A tryptophan in a surface loop is the most distinctive residue of this site on a PPOX class F420-dependent oxidoreductase from the Terrabacteria group. The binder is a 68-residue helical miniprotein, and each step mutates the current lead, the best design so far. The structures and the effects on binding are all computational predictions, not experimental measurements.

Target sequence: MTSIPASHRLLLDAQVGVLATVSATGAPQATALWFLFDEADGAVRFSLNTARQKTKNLRTRPEASFLVLDPANPYRTIELRGSVEVAPDDDYAFAAQVGAKYGGVDLRTMDQPGETRVVATLRPRKVLTWGE

Starting binder sequence: SEPTDAELLRQARTLIEGGSFLVMITSDDDERTLRRMEELLKKRTLTRRERAEIKAAIKAVFYFHDRH

In silico complex, binder last:
């Protein structure tokens, strides 16, 4: 497991980061999204709807990059690269953890009939930092 | 149960201060929405219409961050 440098650890307390994924045909996609960092296992997790392109991308090509910039100093960044494991969250247990961080929103209300949630777990294989 | 005015205002403030609304702004309409939300955050109590405005704006932010 690759460690998060102490100098940049607080960036992972941010609300929003950018997740980059690649489609089955090689097309890149980068989107801003909420995330949760788990200090105990060093992983970053995302609540993703099953109908989103990024979810489909990760199911066929699990390699991803996740970037957070410091909004007070955008020269300070942390990038996490690794494979993403996708697991079901059909009971919305992980989605509720995300909702709690962001003011108690119920992520179930964002989903259409026939959609559900997954938890995407990025375990960093490589950590890249910029700035001080 | 329905959130109180204080809970709604706290939720909106959290999202604004953390940058979740700022990342969403792509148009003059979005900027107007942010300015309206900042105005509402100055209040201690909300009318039924003002509560609906805050709920709609929060939902829009969640849709933006959950898109695609």
């Amino acid at each position: 497991m690759t460690s998060i440098p102490a100098s940049h650890r607080l960036l992972l307390d941010a609300q929003v980061g950018v997740l980059a994924t690649v489609s089955a045909t090689g097309a890149p996609q980068a989107t801003a999204l909420w995330f949760l960092f788990d200090e105990a296992d060093g992983a970053v997790r995302f609540s993703l709807n099953t109908a989103r392109q990024k979810t489909k991308n990760l199911r066929t090509r699990p390699e991803a990059s996740f970037l957070v910039l410091d909004p007070a100093n955008p020269y300070r960044t942390i990038e996490l690269r690794g494979s993403v494991e996708v697991a079901p969250d059909d009971d919305y247990a992980f989605a509720a953890q995300v909702g709690a961080k962001y003011g108690g929103v119920d992520l179930r209300t964002m989903d259409q009939p026939g959609e559900t949630r997954v938890v995407a777990t990025l375990r960093p294989r490589k950590v890249l930092t910029w700035g001080e | 149960s329905e959130p109180t005015d204080a809970e709604l205002l706290r939720q909106a403030r959290t999202l604004i201060e953390g940058g979740s609304f700022l990342v969403m702004i792509t148009s003059d309409d979005d900027e107007r929405t942010l300015r309206r939300m900042e105005e509402l955050l100055k209040k201690r109590t909300l009318t039924r219409r003002e509560r609906a405005e805050i709920k709609a704006a929060i939902k829009a932010v969640f849709y933006f961050h959950d898109r695609h």

The first step is H68D, at the binder's C-terminus. The starting design cannot be placed reliably on the target, so the histidine has no contacts to describe. The variant ranks far higher and becomes the current lead. D68 rests against target R52 and Q53 and hydrogen bonds to the backbone of Q53 and K54. A carboxylate probably suits this positively charged stretch.

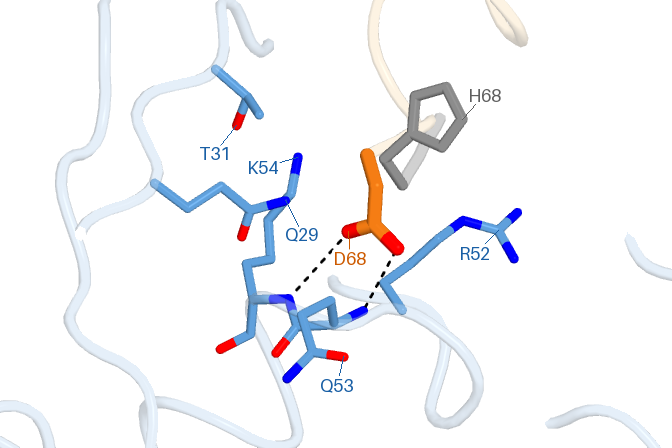
H68D near target R52, Q53 and K54, with the old side chain gray, the new one orange and target residues blue. Only one of the repeated predictions is pictured each time, with dashes for its possible hydrogen bonds; the text follows the consensus of the predictions, so the two can differ.

Next comes Q11Y in binder helix 1, where glutamine lies along target G103, G104 and V105 and hydrogen bonds to the G104 backbone. Predicted binding is sharply reduced, and the model no longer settles on a placement. A rigid ring may be too bulky this close to the target's main chain.

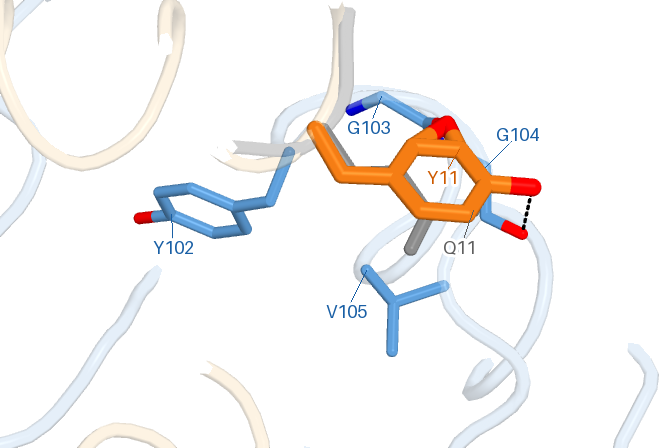
Q11Y beside target G103, G104 and V105.

D66Q changes a helix 4 aspartate that forms salt bridges with target R52 and R117, although it also sits near the negative D111. The design ranks far lower. Glutamine keeps a backbone hydrogen bond to R52 and hydrogen bonds to R117, but neutral contacts seem a poor substitute for the two salt bridges.

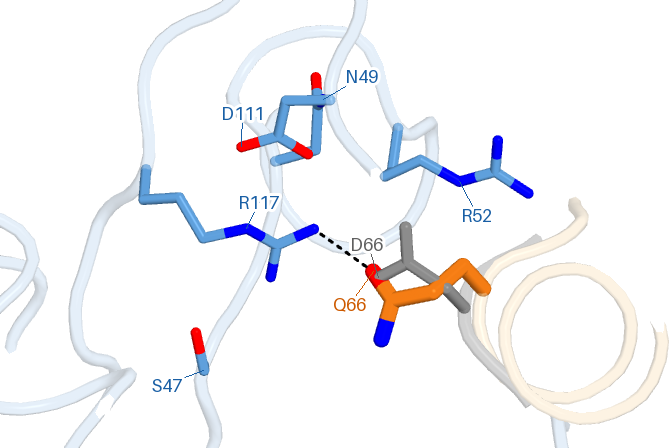
D66Q with target R52, D111 and R117.

Also in helix 4, I58F enlarges a side chain that touches target V105. Predicted binding falls steeply, with no dependable pose. Phenylalanine is hydrophobic too, so its size or shape is the likely problem.

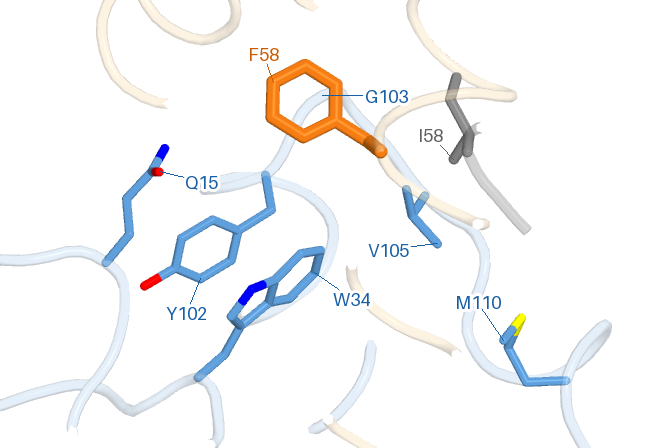
I58F with target W34, V105 and M110.

G18L/D66S pairs a mutation at a helix 1 glycine, which only grazes target Q15, with another at the aspartate bridging R52 and R117. This variant ranks far lower and cannot be placed with confidence. Losing the charge would fit the D66Q result, but leucine could also crowd the interface or disturb the helix end, and the two effects cannot be separated.

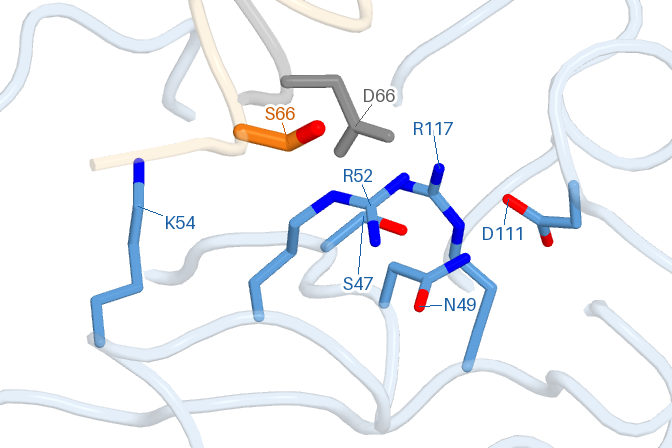
D66S with target R52, D111 and R117.

D68K reverses the charge of the binder residue lying against target R52 and Q53. Predicted binding is greatly reduced, and the pose becomes uncertain. Lysine is plausibly repelled by the target's R52 and K54.

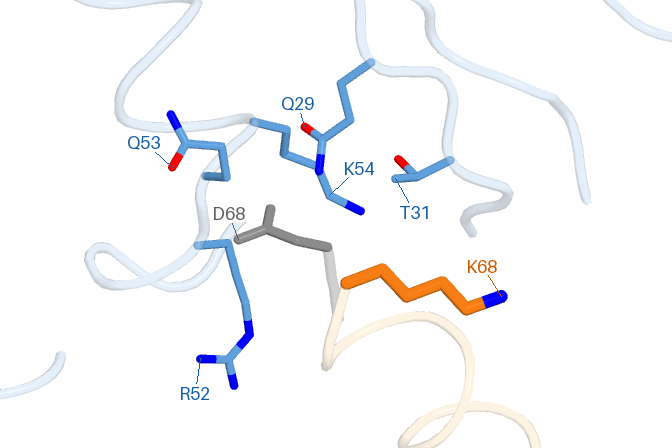
D68K near target R52, Q53 and K54.

D68E lengthens the same aspartate, which hydrogen bonds to the target backbone at Q53 and K54, by one carbon. Predicted binding is essentially unchanged, so the current lead keeps D68. E68 uses its own backbone to bond with Q53 and K54 and adds a backbone hydrogen bond to target Q29. With both acids outranking histidine and lysine, charge appears to matter more than length.

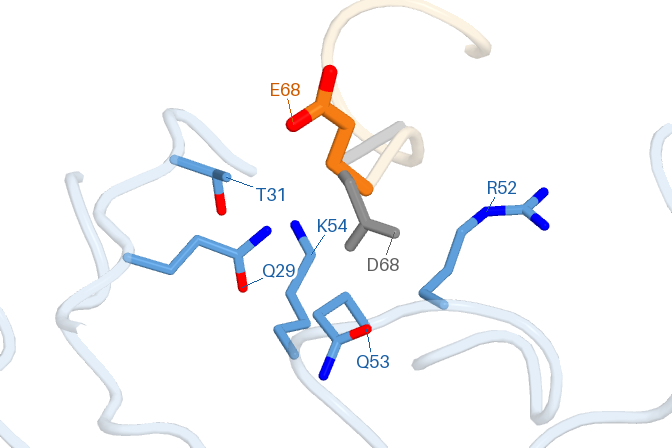
D68E with target Q29, Q53 and K54.

T14S removes a methyl group from a helix 1 residue that nestles against target Y102 and G103 and hydrogen bonds through its backbone to Q15. The design drops far below the current lead. Serine keeps the hydrogen bond but loses the packing, and binder Q11 loses its contacts with G104 and V105. New contacts elsewhere, including binder S20 and V61 on target W34, do not compensate. The methyl group probably helps seat helix 1.

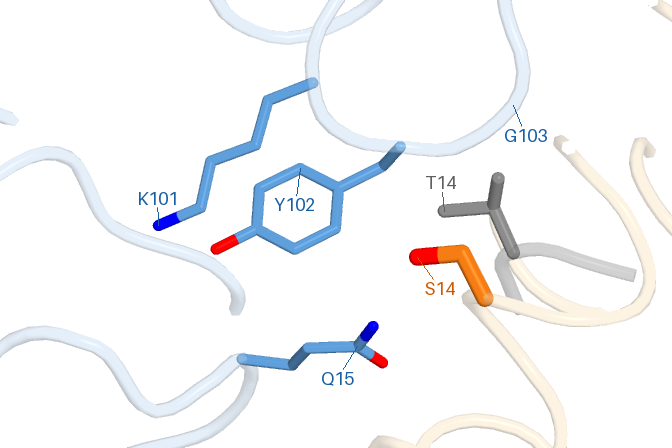
T14S beside target Q15, Y102 and G103.

L15A shortens the neighboring binder leucine, which contacts target W34 and Y102. Predicted binding is much reduced, and no reliable placement emerges. Alanine is presumably too short to fill the space by these two rings.

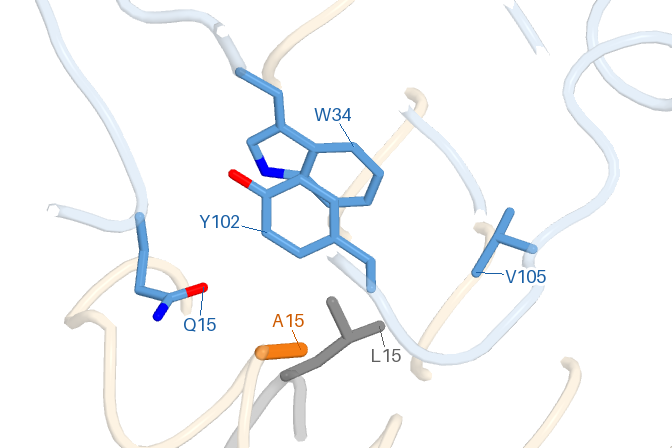
L15A with target W34 and Y102.

I58P puts proline in place of the binder isoleucine that touches target V105. It ranks far lower, again without a trustworthy pose. Proline lacks the amide hydrogen needed within a helix, so it may distort helix 4 as well as alter the contact.

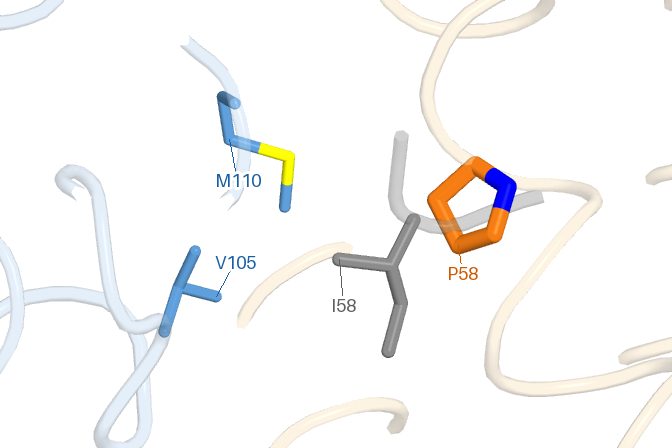
I58P near target V105 and M110, with the variant laid onto the earlier design's pose.

F64Q replaces a helix 4 phenylalanine that only brushes target A32. Predicted binding is strongly reduced. Glutamine brushes A32 just as lightly, and binder F62 gains a contact with target R117, so the interface does not explain the loss. The ring may support the binder's own fold.

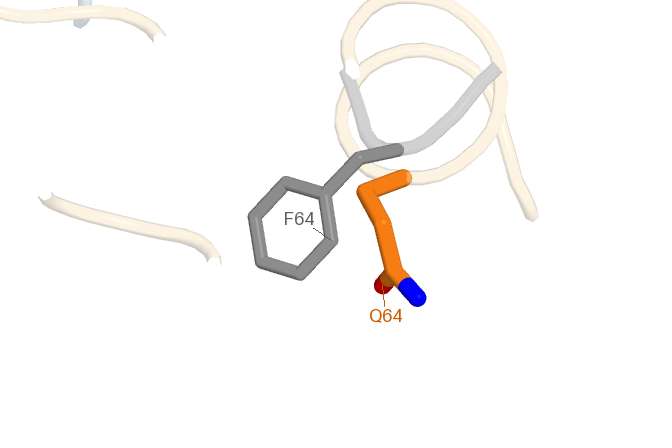
F64Q, with no target residue close enough to be drawn.

F21L alters a helix 2 residue that has no consistent contact with the target. The variant ranks lower. Leucine makes no lasting contact either, so any effect is probably indirect, perhaps through packing between the binder's helices.

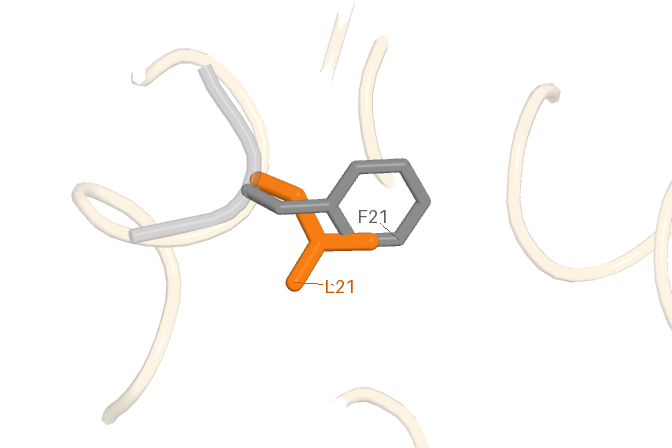
F21L, with no target residue near enough to show.

In F62E, an acid replaces the helix 4 ring that sits against target W34, L107 and M110. Predicted binding is reduced. Glutamate still reaches W34 and M110 but trades L107 for V105, while binder Q11 gains a hydrogen bond to the G103 backbone and stops packing against G104. Placing a charge on this hydrophobic patch is likely costly.

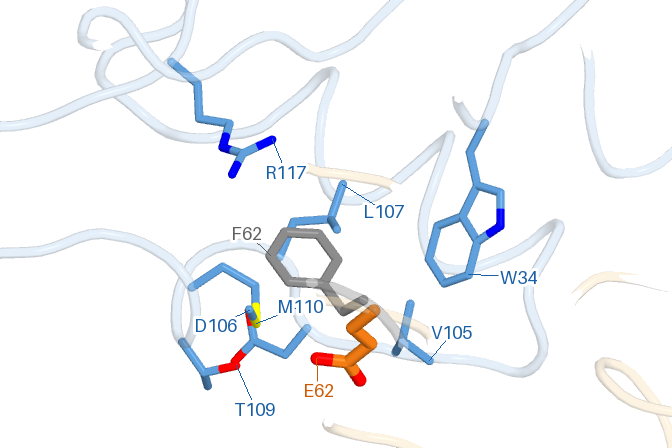
F62E among target W34, V105, L107 and M110.

Q11M returns to the binder glutamine that runs along target G103 to V105 and hydrogen bonds to G104. This design ranks higher and becomes the current lead, carrying M11 with D68. Methionine lies against G104 and V105 without the hydrogen bond. It is slim and flexible like glutamine and unlike tyrosine, and its nonpolar character may suit V105 better.

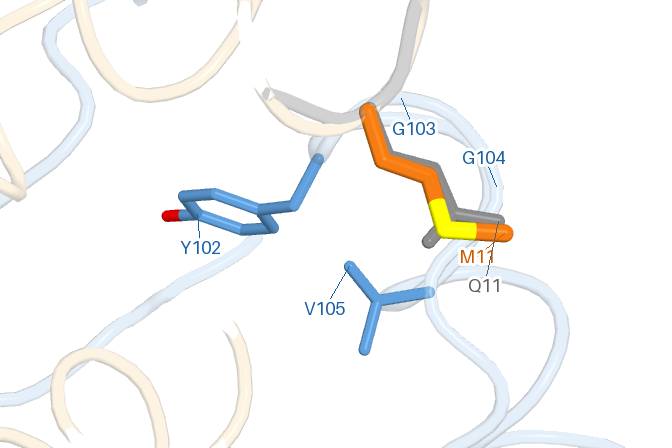
Q11M beside target G103, G104 and V105.

R10K/H65F changes a helix 1 arginine that skims target G103 and a helix 4 histidine that contacts target V16 and W34. Predicted binding stays about the same, and neither mutation is kept at this step. K10 still only skims G103. F65 extends its contacts to A32 and L33, but binder V23 loses touch with target V16, so gains and losses may cancel.

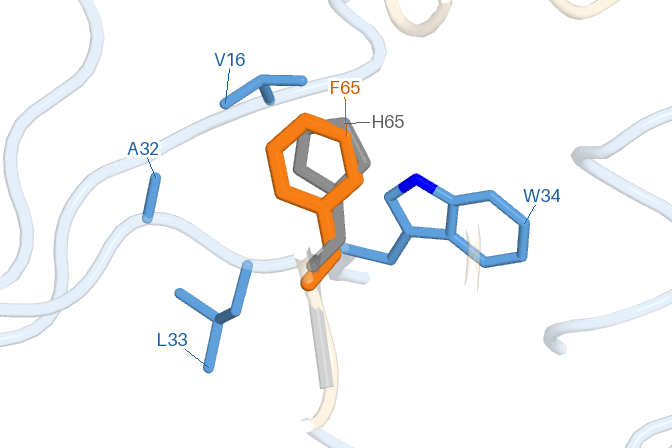
H65F, from R10K/H65F, with target V16, A32, L33 and W34.

I16V/H65F combines a mutation at binder I16, which has no consistent target contact, with the same replacement of the histidine on target V16 and W34. Predicted binding is improved, and both mutations enter the current lead. F65 again covers target V16, A32, L33 and W34, and this time binder V23 keeps its contact. The new valine stays clear of the interface and may adjust the binder's internal packing. Neither mutation is tested alone, so the credit belongs to the pair.

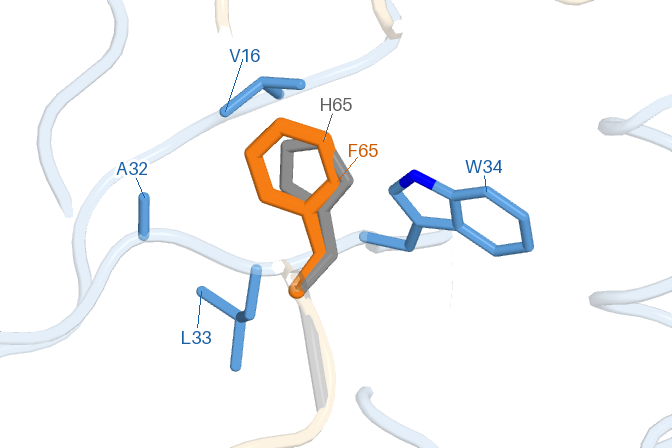
H65F, from I16V/H65F, with target V16, A32, L33 and W34.

The best design overall is Q11M/I16V/H65F/H68D. It ranks far higher than the start and has a confidently modeled interface, in which D68 also forms a salt bridge with target K54.

Final binder sequence: SEPTDAELLRMARTLVEGGSFLVMITSDDDERTLRRMEELLKKRTLTRRERAEIKAAIKAVFYFFDRD

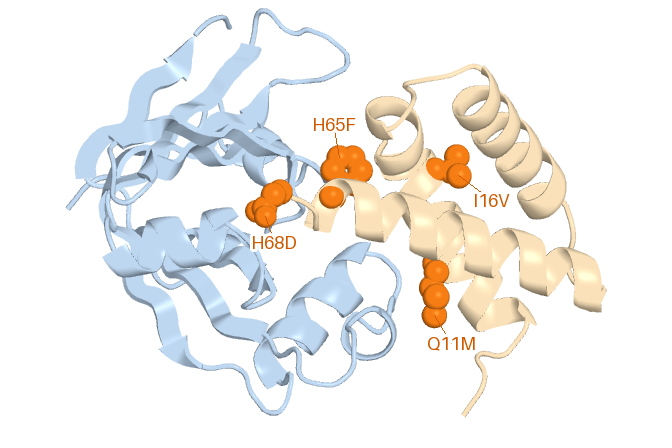
The whole final complex, with the target pale blue, the binder pale orange and side chains that differ from the start as orange spheres.

For this target, the predictions favor hydrophobic side chains around W34 and acidic ones facing the basic patch. Binder L15 and F62 cover target W34 while reaching Y102 and the L107/M110 pair, respectively. F65 adds to that cover, though it ranks higher only alongside I16V. Along target Y102 to V105, the preferred binder residues are a slim, nonpolar methionine at 11, threonine at 14 and isoleucine at 58. Target R52 and R117 call for aspartate at binder position 66, and the stretch from R52 to K54 for either acid at 68. Binder S20, which hydrogen bonds to target Q15 and W34, and K59 and Y63, which contact M110, also contribute to the modeled interface but are never varied.

The predictions argue against aromatic rings at binder positions 11 and 58, proline at 58, smaller side chains at 14 and 15, an acid at 62, a neutral residue at 66 and a positive one at 68. They also favor keeping binder F21 and F64, which make little or no contact with the target yet lower the ranking when replaced.